# Fitting a minibinder to a helical patch of serine acetyltransferase

A proline sits within a helical patch of serine acetyltransferase from Vibrionaceae, surrounded by hydrophobic side chains, with arginines toward either end. This patch is the target of an 82-residue minibinder, which meets it with helices 1 and 3.

Target sequence: MIKAIYKVINPSEQLVLFYRLYSWLYNTRITRPLSYLLYMIVRIVYSSDIHPASKIGKGLSIRHHFGIVIGKNAVIGNDVIIYNDVSIGQLNVDDSCMPVIGSNSIIYKGAVIVGNVTLPENTIISANKLVKPS

Starting binder: SKPDADELNGLIFEVMQVYDEWRQGASKKESIEKLNNIKERAEKLLKRLEKKEPTKDIKILIFATKMLIAHIDFFKKMVKNN

Computed backbone of the complex, before any changes:
């Protein structure tokens, strides 16, 4: 009960919970409109844009909820920690390649990871670092 | 119902675009006109769905279309009051 109440009032835990719900709804054509409706609200309320089609493993930890952008089809492993203002997405509009982030990685605030990049397990990305293909 | 889901997704996307444009400074008049157009199309979709056999899938689409209409009404009030 106390742990459940904490999740209700903690915005980072709420964001993860709503992401799991709307990503689950996204997987079925008929419920996908409900996914987008909830995603639209969550994007406004939490000031973070985590696309329902992103593939994020279990144990996602968000430390602080705002300013996060995770693009369509980004792949993130298990037990990853993501801080506020992290961007994970396309390098260019014309380049659909998305980053792959290995399990147990820690992505510090303001880091930008774009394009065809694969980070191994247990990777630590420093605050405000830009990671892109060479 | 698959084409109906795609149509509903398109309407939702249009509402998201109106919101983004409003945040970027689009006029009150232009924003309300777009929302009225989207709402009208959502209401037509709702009427078509309500005439179909009420399978589980159709019931889901009806609920989602009603939610979209309610969201549009709320957004219009927000725009009018600012």

Every structure and every effect on binding described here is computed, with none measured in an experiment.

## 1. D6→A

Binder D6, on helix 1, forms a salt bridge with target R29. What happens when it becomes alanine?

The substitution is predicted to impair binding, and D6 stays. The mutant has no reliable pose to inspect, but a methyl group probably offers too little to the long, charged arginine.

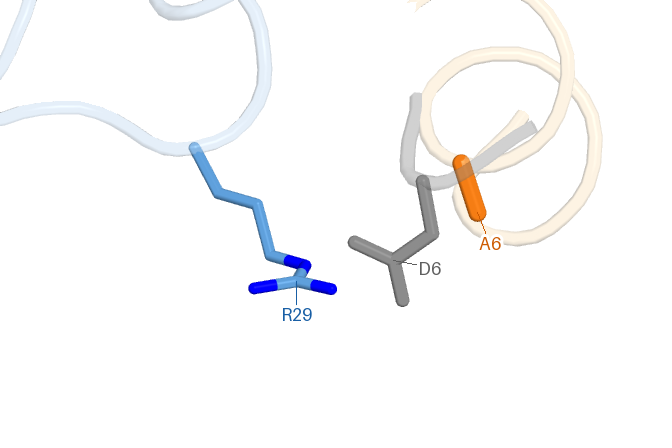
D6→A beside target R29, with the old side chain gray, the new one orange and target residues blue. These views use one predicted model apiece and draw its polar contacts as dashes; the text follows the consensus of the predictions, so the two can differ.

## 2. M16→D

Binder M16, on helix 1, lies against target Y39 and M40. How does aspartate compare?

Predicted binding is about the same, so M16 is retained. The aspartate still touches M40 and forms a salt bridge with target R43, but it leaves Y39, and binder H71 loses M40. The new charge pair may simply offset the lost packing.

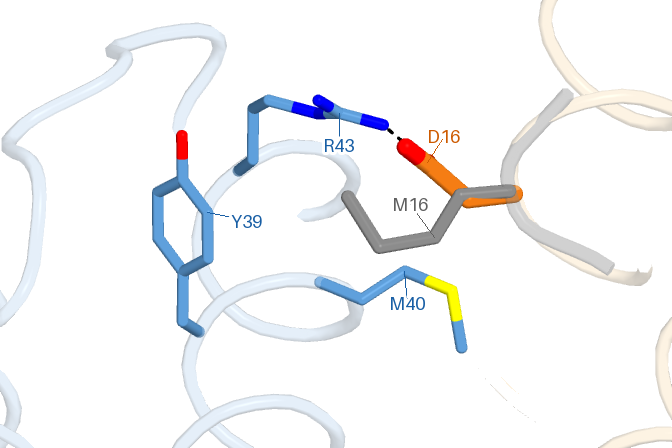
M16→D with target Y39, M40 and R43.

## 3. N9→Q

Binder N9, on helix 1, touches target P33 and Y36. What does lengthening this amide by one carbon do?

It is predicted to improve binding, and Q9 is carried forward. Glutamine touches the same residues, while binder V15 gains target M40 and binder F63 loses target L34. The longer side chain may let the helices settle differently, though the contacts give no clear explanation.

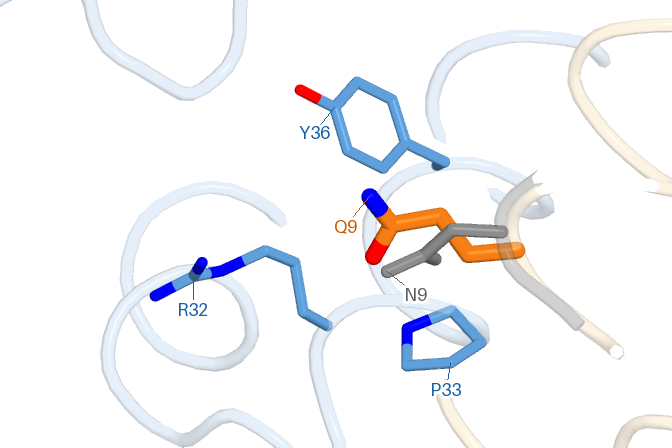
N9→Q with target R32, P33 and Y36.

## 4. D57→R

On helix 3, binder D57 rests against target I30. How does arginine fare there?

This mutant is predicted to impair binding severely and is set aside. Its placement on the target is uncertain. A long cation may crowd I30 or be repelled by nearby target R29.

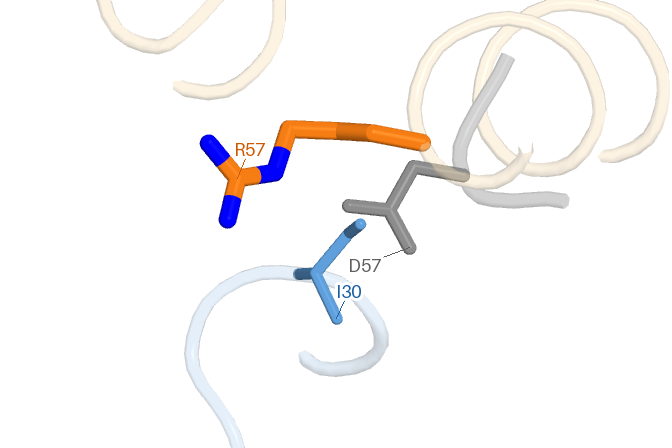
D57→R beside target I30.

## 5. A64→F

Binder A64, on helix 3, touches target L34 with only a methyl group. What follows from adding a phenyl ring?

Phenylalanine is predicted to impair binding greatly, so A64 remains. No dependable complex emerges. Although the ring suits leucine chemically, it probably needs more room than the facing helices allow.

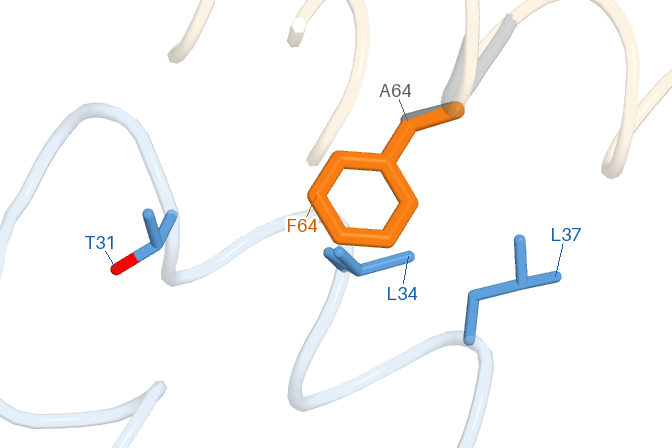
A64→F laid onto the earlier design's pose, with target T31, L34 and L37.

## 6. D6→P

What if proline replaces binder D6, the salt-bridge partner of target R29?

The prediction is a large impairment of binding, and the aspartate stays. The pose is too uncertain to read. Proline cannot pair with the charge and has little reach along the arginine, and it may also distort the start of helix 1.

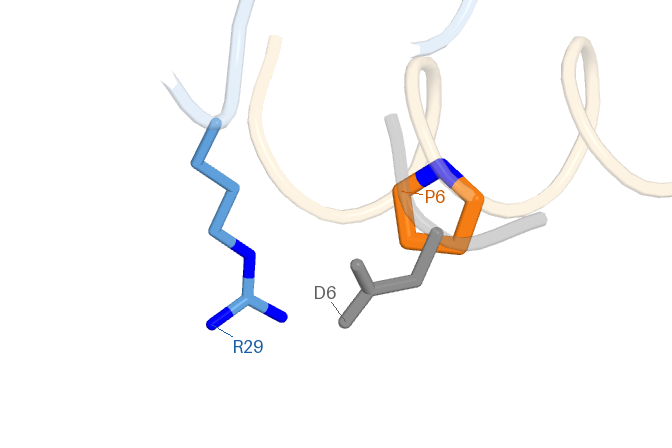
D6→P beside target R29.

## 7. F13→P

In the best design so far, binder F13 leans on target Y36 from the middle of helix 1. What does proline do here?

It is predicted to impair binding, so F13 is kept. The proline makes no consistent target contact, and binder M67 loses target L37, although binder F63 regains target L34. Losing both aromatic packing and a backbone hydrogen bond in the helix is a plausible cause.

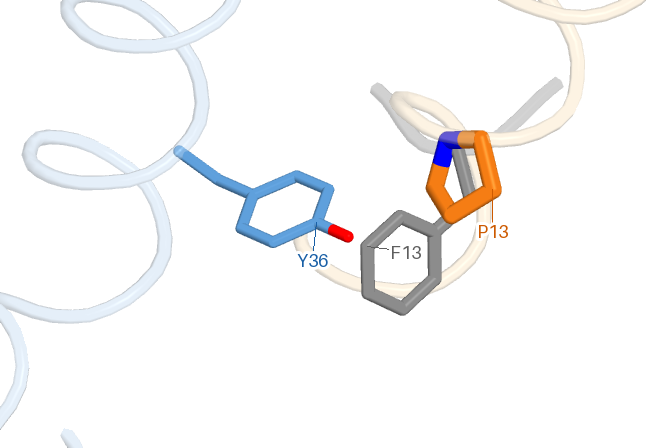
F13→P beside target Y36.

## 8. V15→R

Binder V15, on helix 1, contacts target M40. How does the interface respond to arginine?

Binding is predicted to be sharply impaired, and the mutant is dropped. With no trustworthy pose, the reason is a guess: a long, charged side chain may not fit beside the hydrophobic surface around M40.

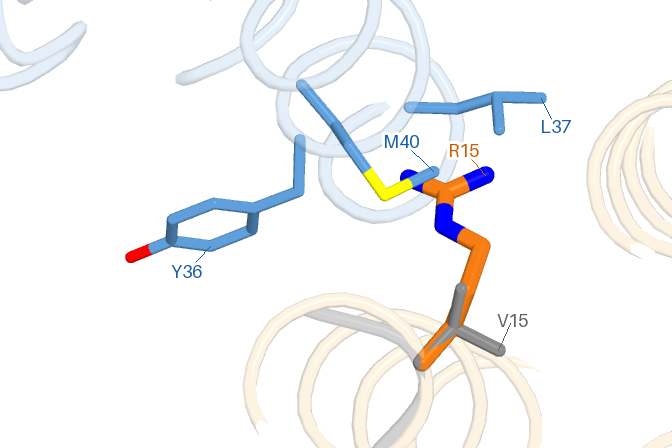
V15→R laid onto the earlier design's pose, with target Y36, L37 and M40.

## 9. I12→V

Binder I12, on helix 1, nestles among target P33, Y36 and L37. What is the effect of trimming one carbon?

Valine is predicted to improve binding greatly, and it joins Q9 in the best design so far. It keeps Y36 and L37 but releases P33, while binder F63 again meets target L34. The smaller branched side chain probably lets the binder seat more comfortably.

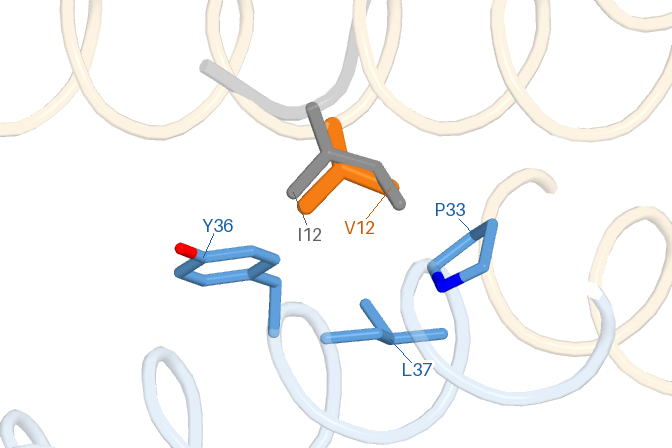
I12→V with target P33, Y36 and L37.

## 10. I60→E

Binder I60, on helix 3, covers target I30 and T31. What comes of putting glutamate there?

The substitution is predicted to impair binding heavily, leaving I60 in place. The mutant cannot be positioned with confidence. A carboxylate would probably have to shed water beside I30 without a countercharge to repay the cost.

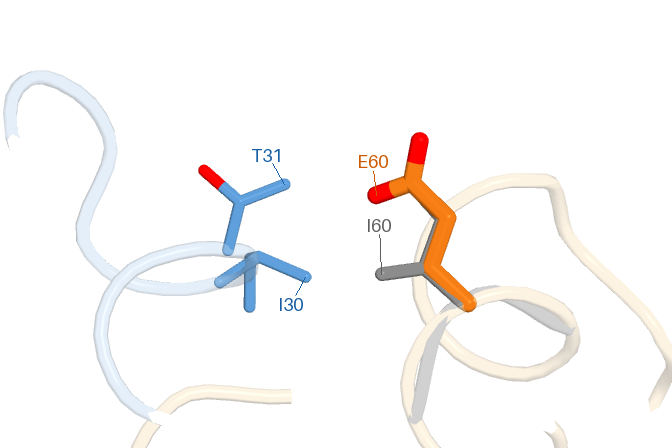
I60→E laid onto the earlier design's pose, with target I30 and T31.

## 11. V12→A

Binder V12 sits against target Y36 and L37. What happens if it shrinks further, to alanine?

This step is predicted to impair binding strongly, so valine stays. No reliable pose is available, but alanine likely leaves a gap. Of the three sizes compared here, the middle one appears to fit best.

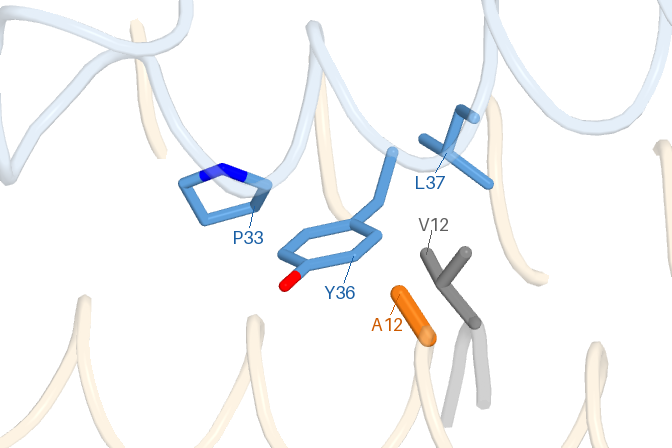
V12→A with target P33, Y36 and L37.

## 12. A64→T

How does threonine perform in place of binder A64, which touches target L34?

It is predicted to improve binding and is carried forward with Q9 and V12. T64 holds on to L34 and also reaches target P33. A small branched side chain seems to fill space that cannot accommodate a phenyl ring.

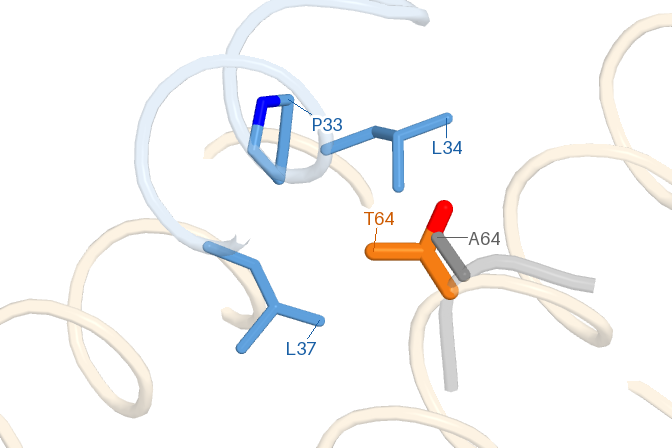
A64→T with target P33, L34 and L37.

## 13. T64→M

Binder T64 now contacts target P33 and L34. What does the longer, flexible methionine bring?

A large impairment of binding is predicted, and T64 remains. The complex is poorly defined, but together with the phenylalanine mutant, the result suggests a size limit that flexibility does not overcome.

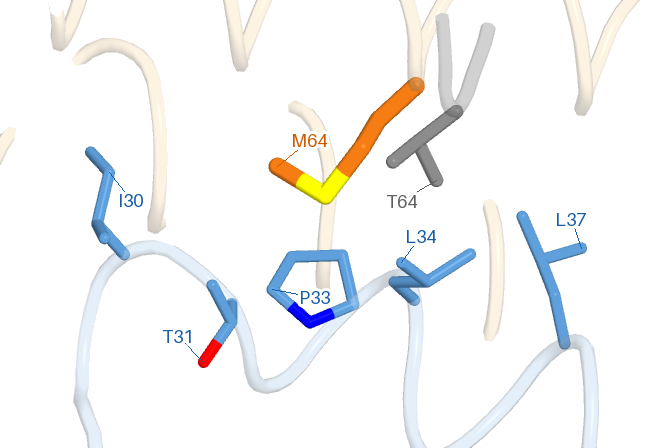
T64→M with target I30, T31, P33, L34 and L37.

## 14. D6→W

Binder D6 still pairs with target R29. How does tryptophan do as the arginine's neighbor?

It is predicted to impair binding severely and is not kept. No credible pose results. Aromatic rings can stack on arginine, but this bulky double ring may be unable to find a suitable position, leaving the salt bridge unreplaced.

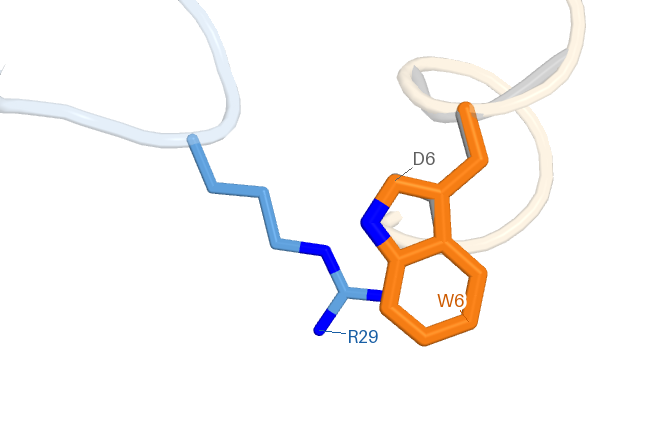
D6→W laid onto the earlier design's pose, with target R29.

## 15. V15→S

What happens when the small, polar serine replaces binder V15 against target M40?

Predicted binding hardly changes, and V15 stays. Serine only grazes M40, so that contact seems to contribute little. The earlier arginine penalty therefore more likely comes from bulk or charge than from the loss of valine.

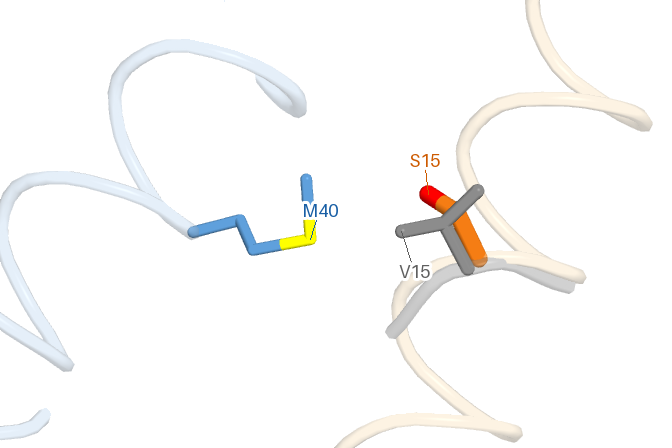
V15→S beside target M40.

## 16. D6→Y

Tyrosine also removes the salt bridge between binder D6 and target R29. What is the outcome?

Binding is predicted to stay about level, so D6 is retained. The tyrosine lies against R29, and binder A5 also comes into contact with that arginine. This packing may compensate for the charge pair in a way that alanine, proline and tryptophan cannot.

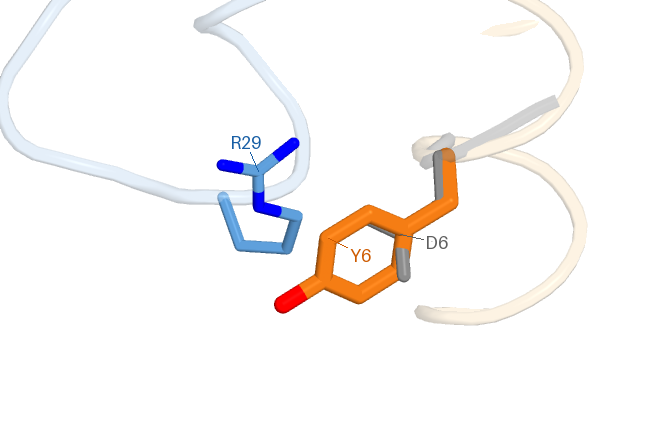
D6→Y beside target R29.

## 17. Q9→E

In the best design so far, binder Q9 touches target R32 as well as P33 and Y36. Does a negative charge of similar shape make a difference?

The substitution is predicted to leave binding essentially unchanged, and Q9 stays. Glutamate touches the same residues and forms no salt bridge with R32, which suggests that reach matters more than charge here.

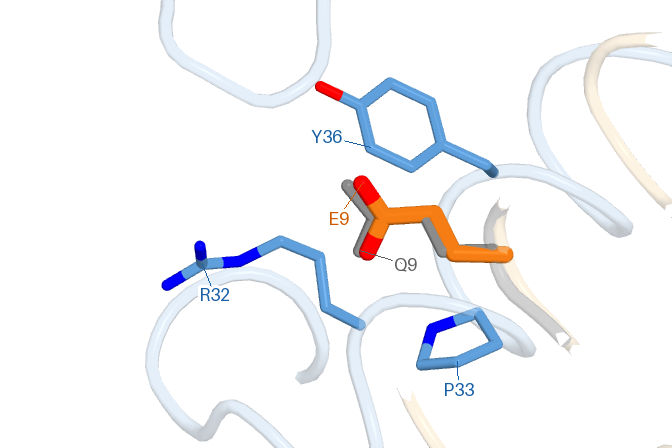
Q9→E with target R32, P33 and Y36.

## The best design and what the target wants

The best design overall carries N9→Q, I12→V and A64→T. Together they are predicted to improve binding greatly over the start, with a confidently modelled interface.

Final binder: SKPDADELQGLVFEVMQVYDEWRQGASKKESIEKLNNIKERAEKLLKRLEKKEPTKDIKILIFTTKMLIAHIDFFKKMVKNN

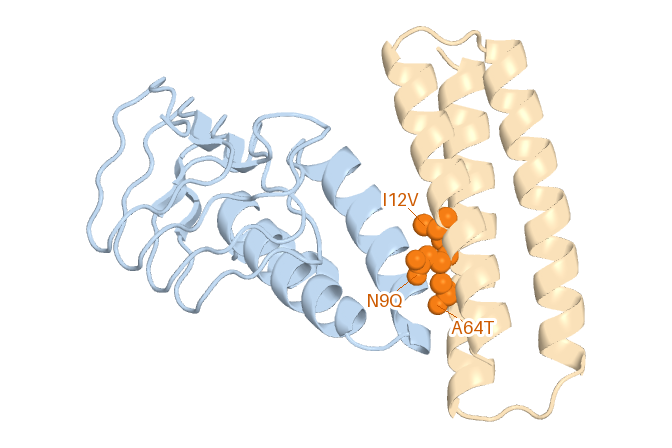
The whole final complex, with the target pale blue, the binder pale orange and the side chains that differ from the start shown as orange spheres.

The predictions favor a close match in size around target P33, L34, Y36 and L37. Binder position 12 does best with valine, ahead of both isoleucine and alanine. Position 64 favors threonine over alanine and strongly disfavors phenylalanine and methionine. Position 9 prefers the reach of glutamine or glutamate, and the F13 ring is worth keeping against target Y36.

Near target I30, the predictions favor keeping the binder's hydrophobic I60 and its D57. Target R29 is best served by aspartate or tyrosine at binder position 6. The region around target M40 is more tolerant, accepting serine at binder position 15 or aspartate at 16. Binder Y19, D20 and L68 meet target I44, R43 and L37 respectively, but no mutant tests them.

The substitutions predicted to be most worth avoiding are bulk at position 64, alanine at 12, arginine at 15 or 57, glutamate at 60, alanine or tryptophan at 6, and proline at 6 or 13.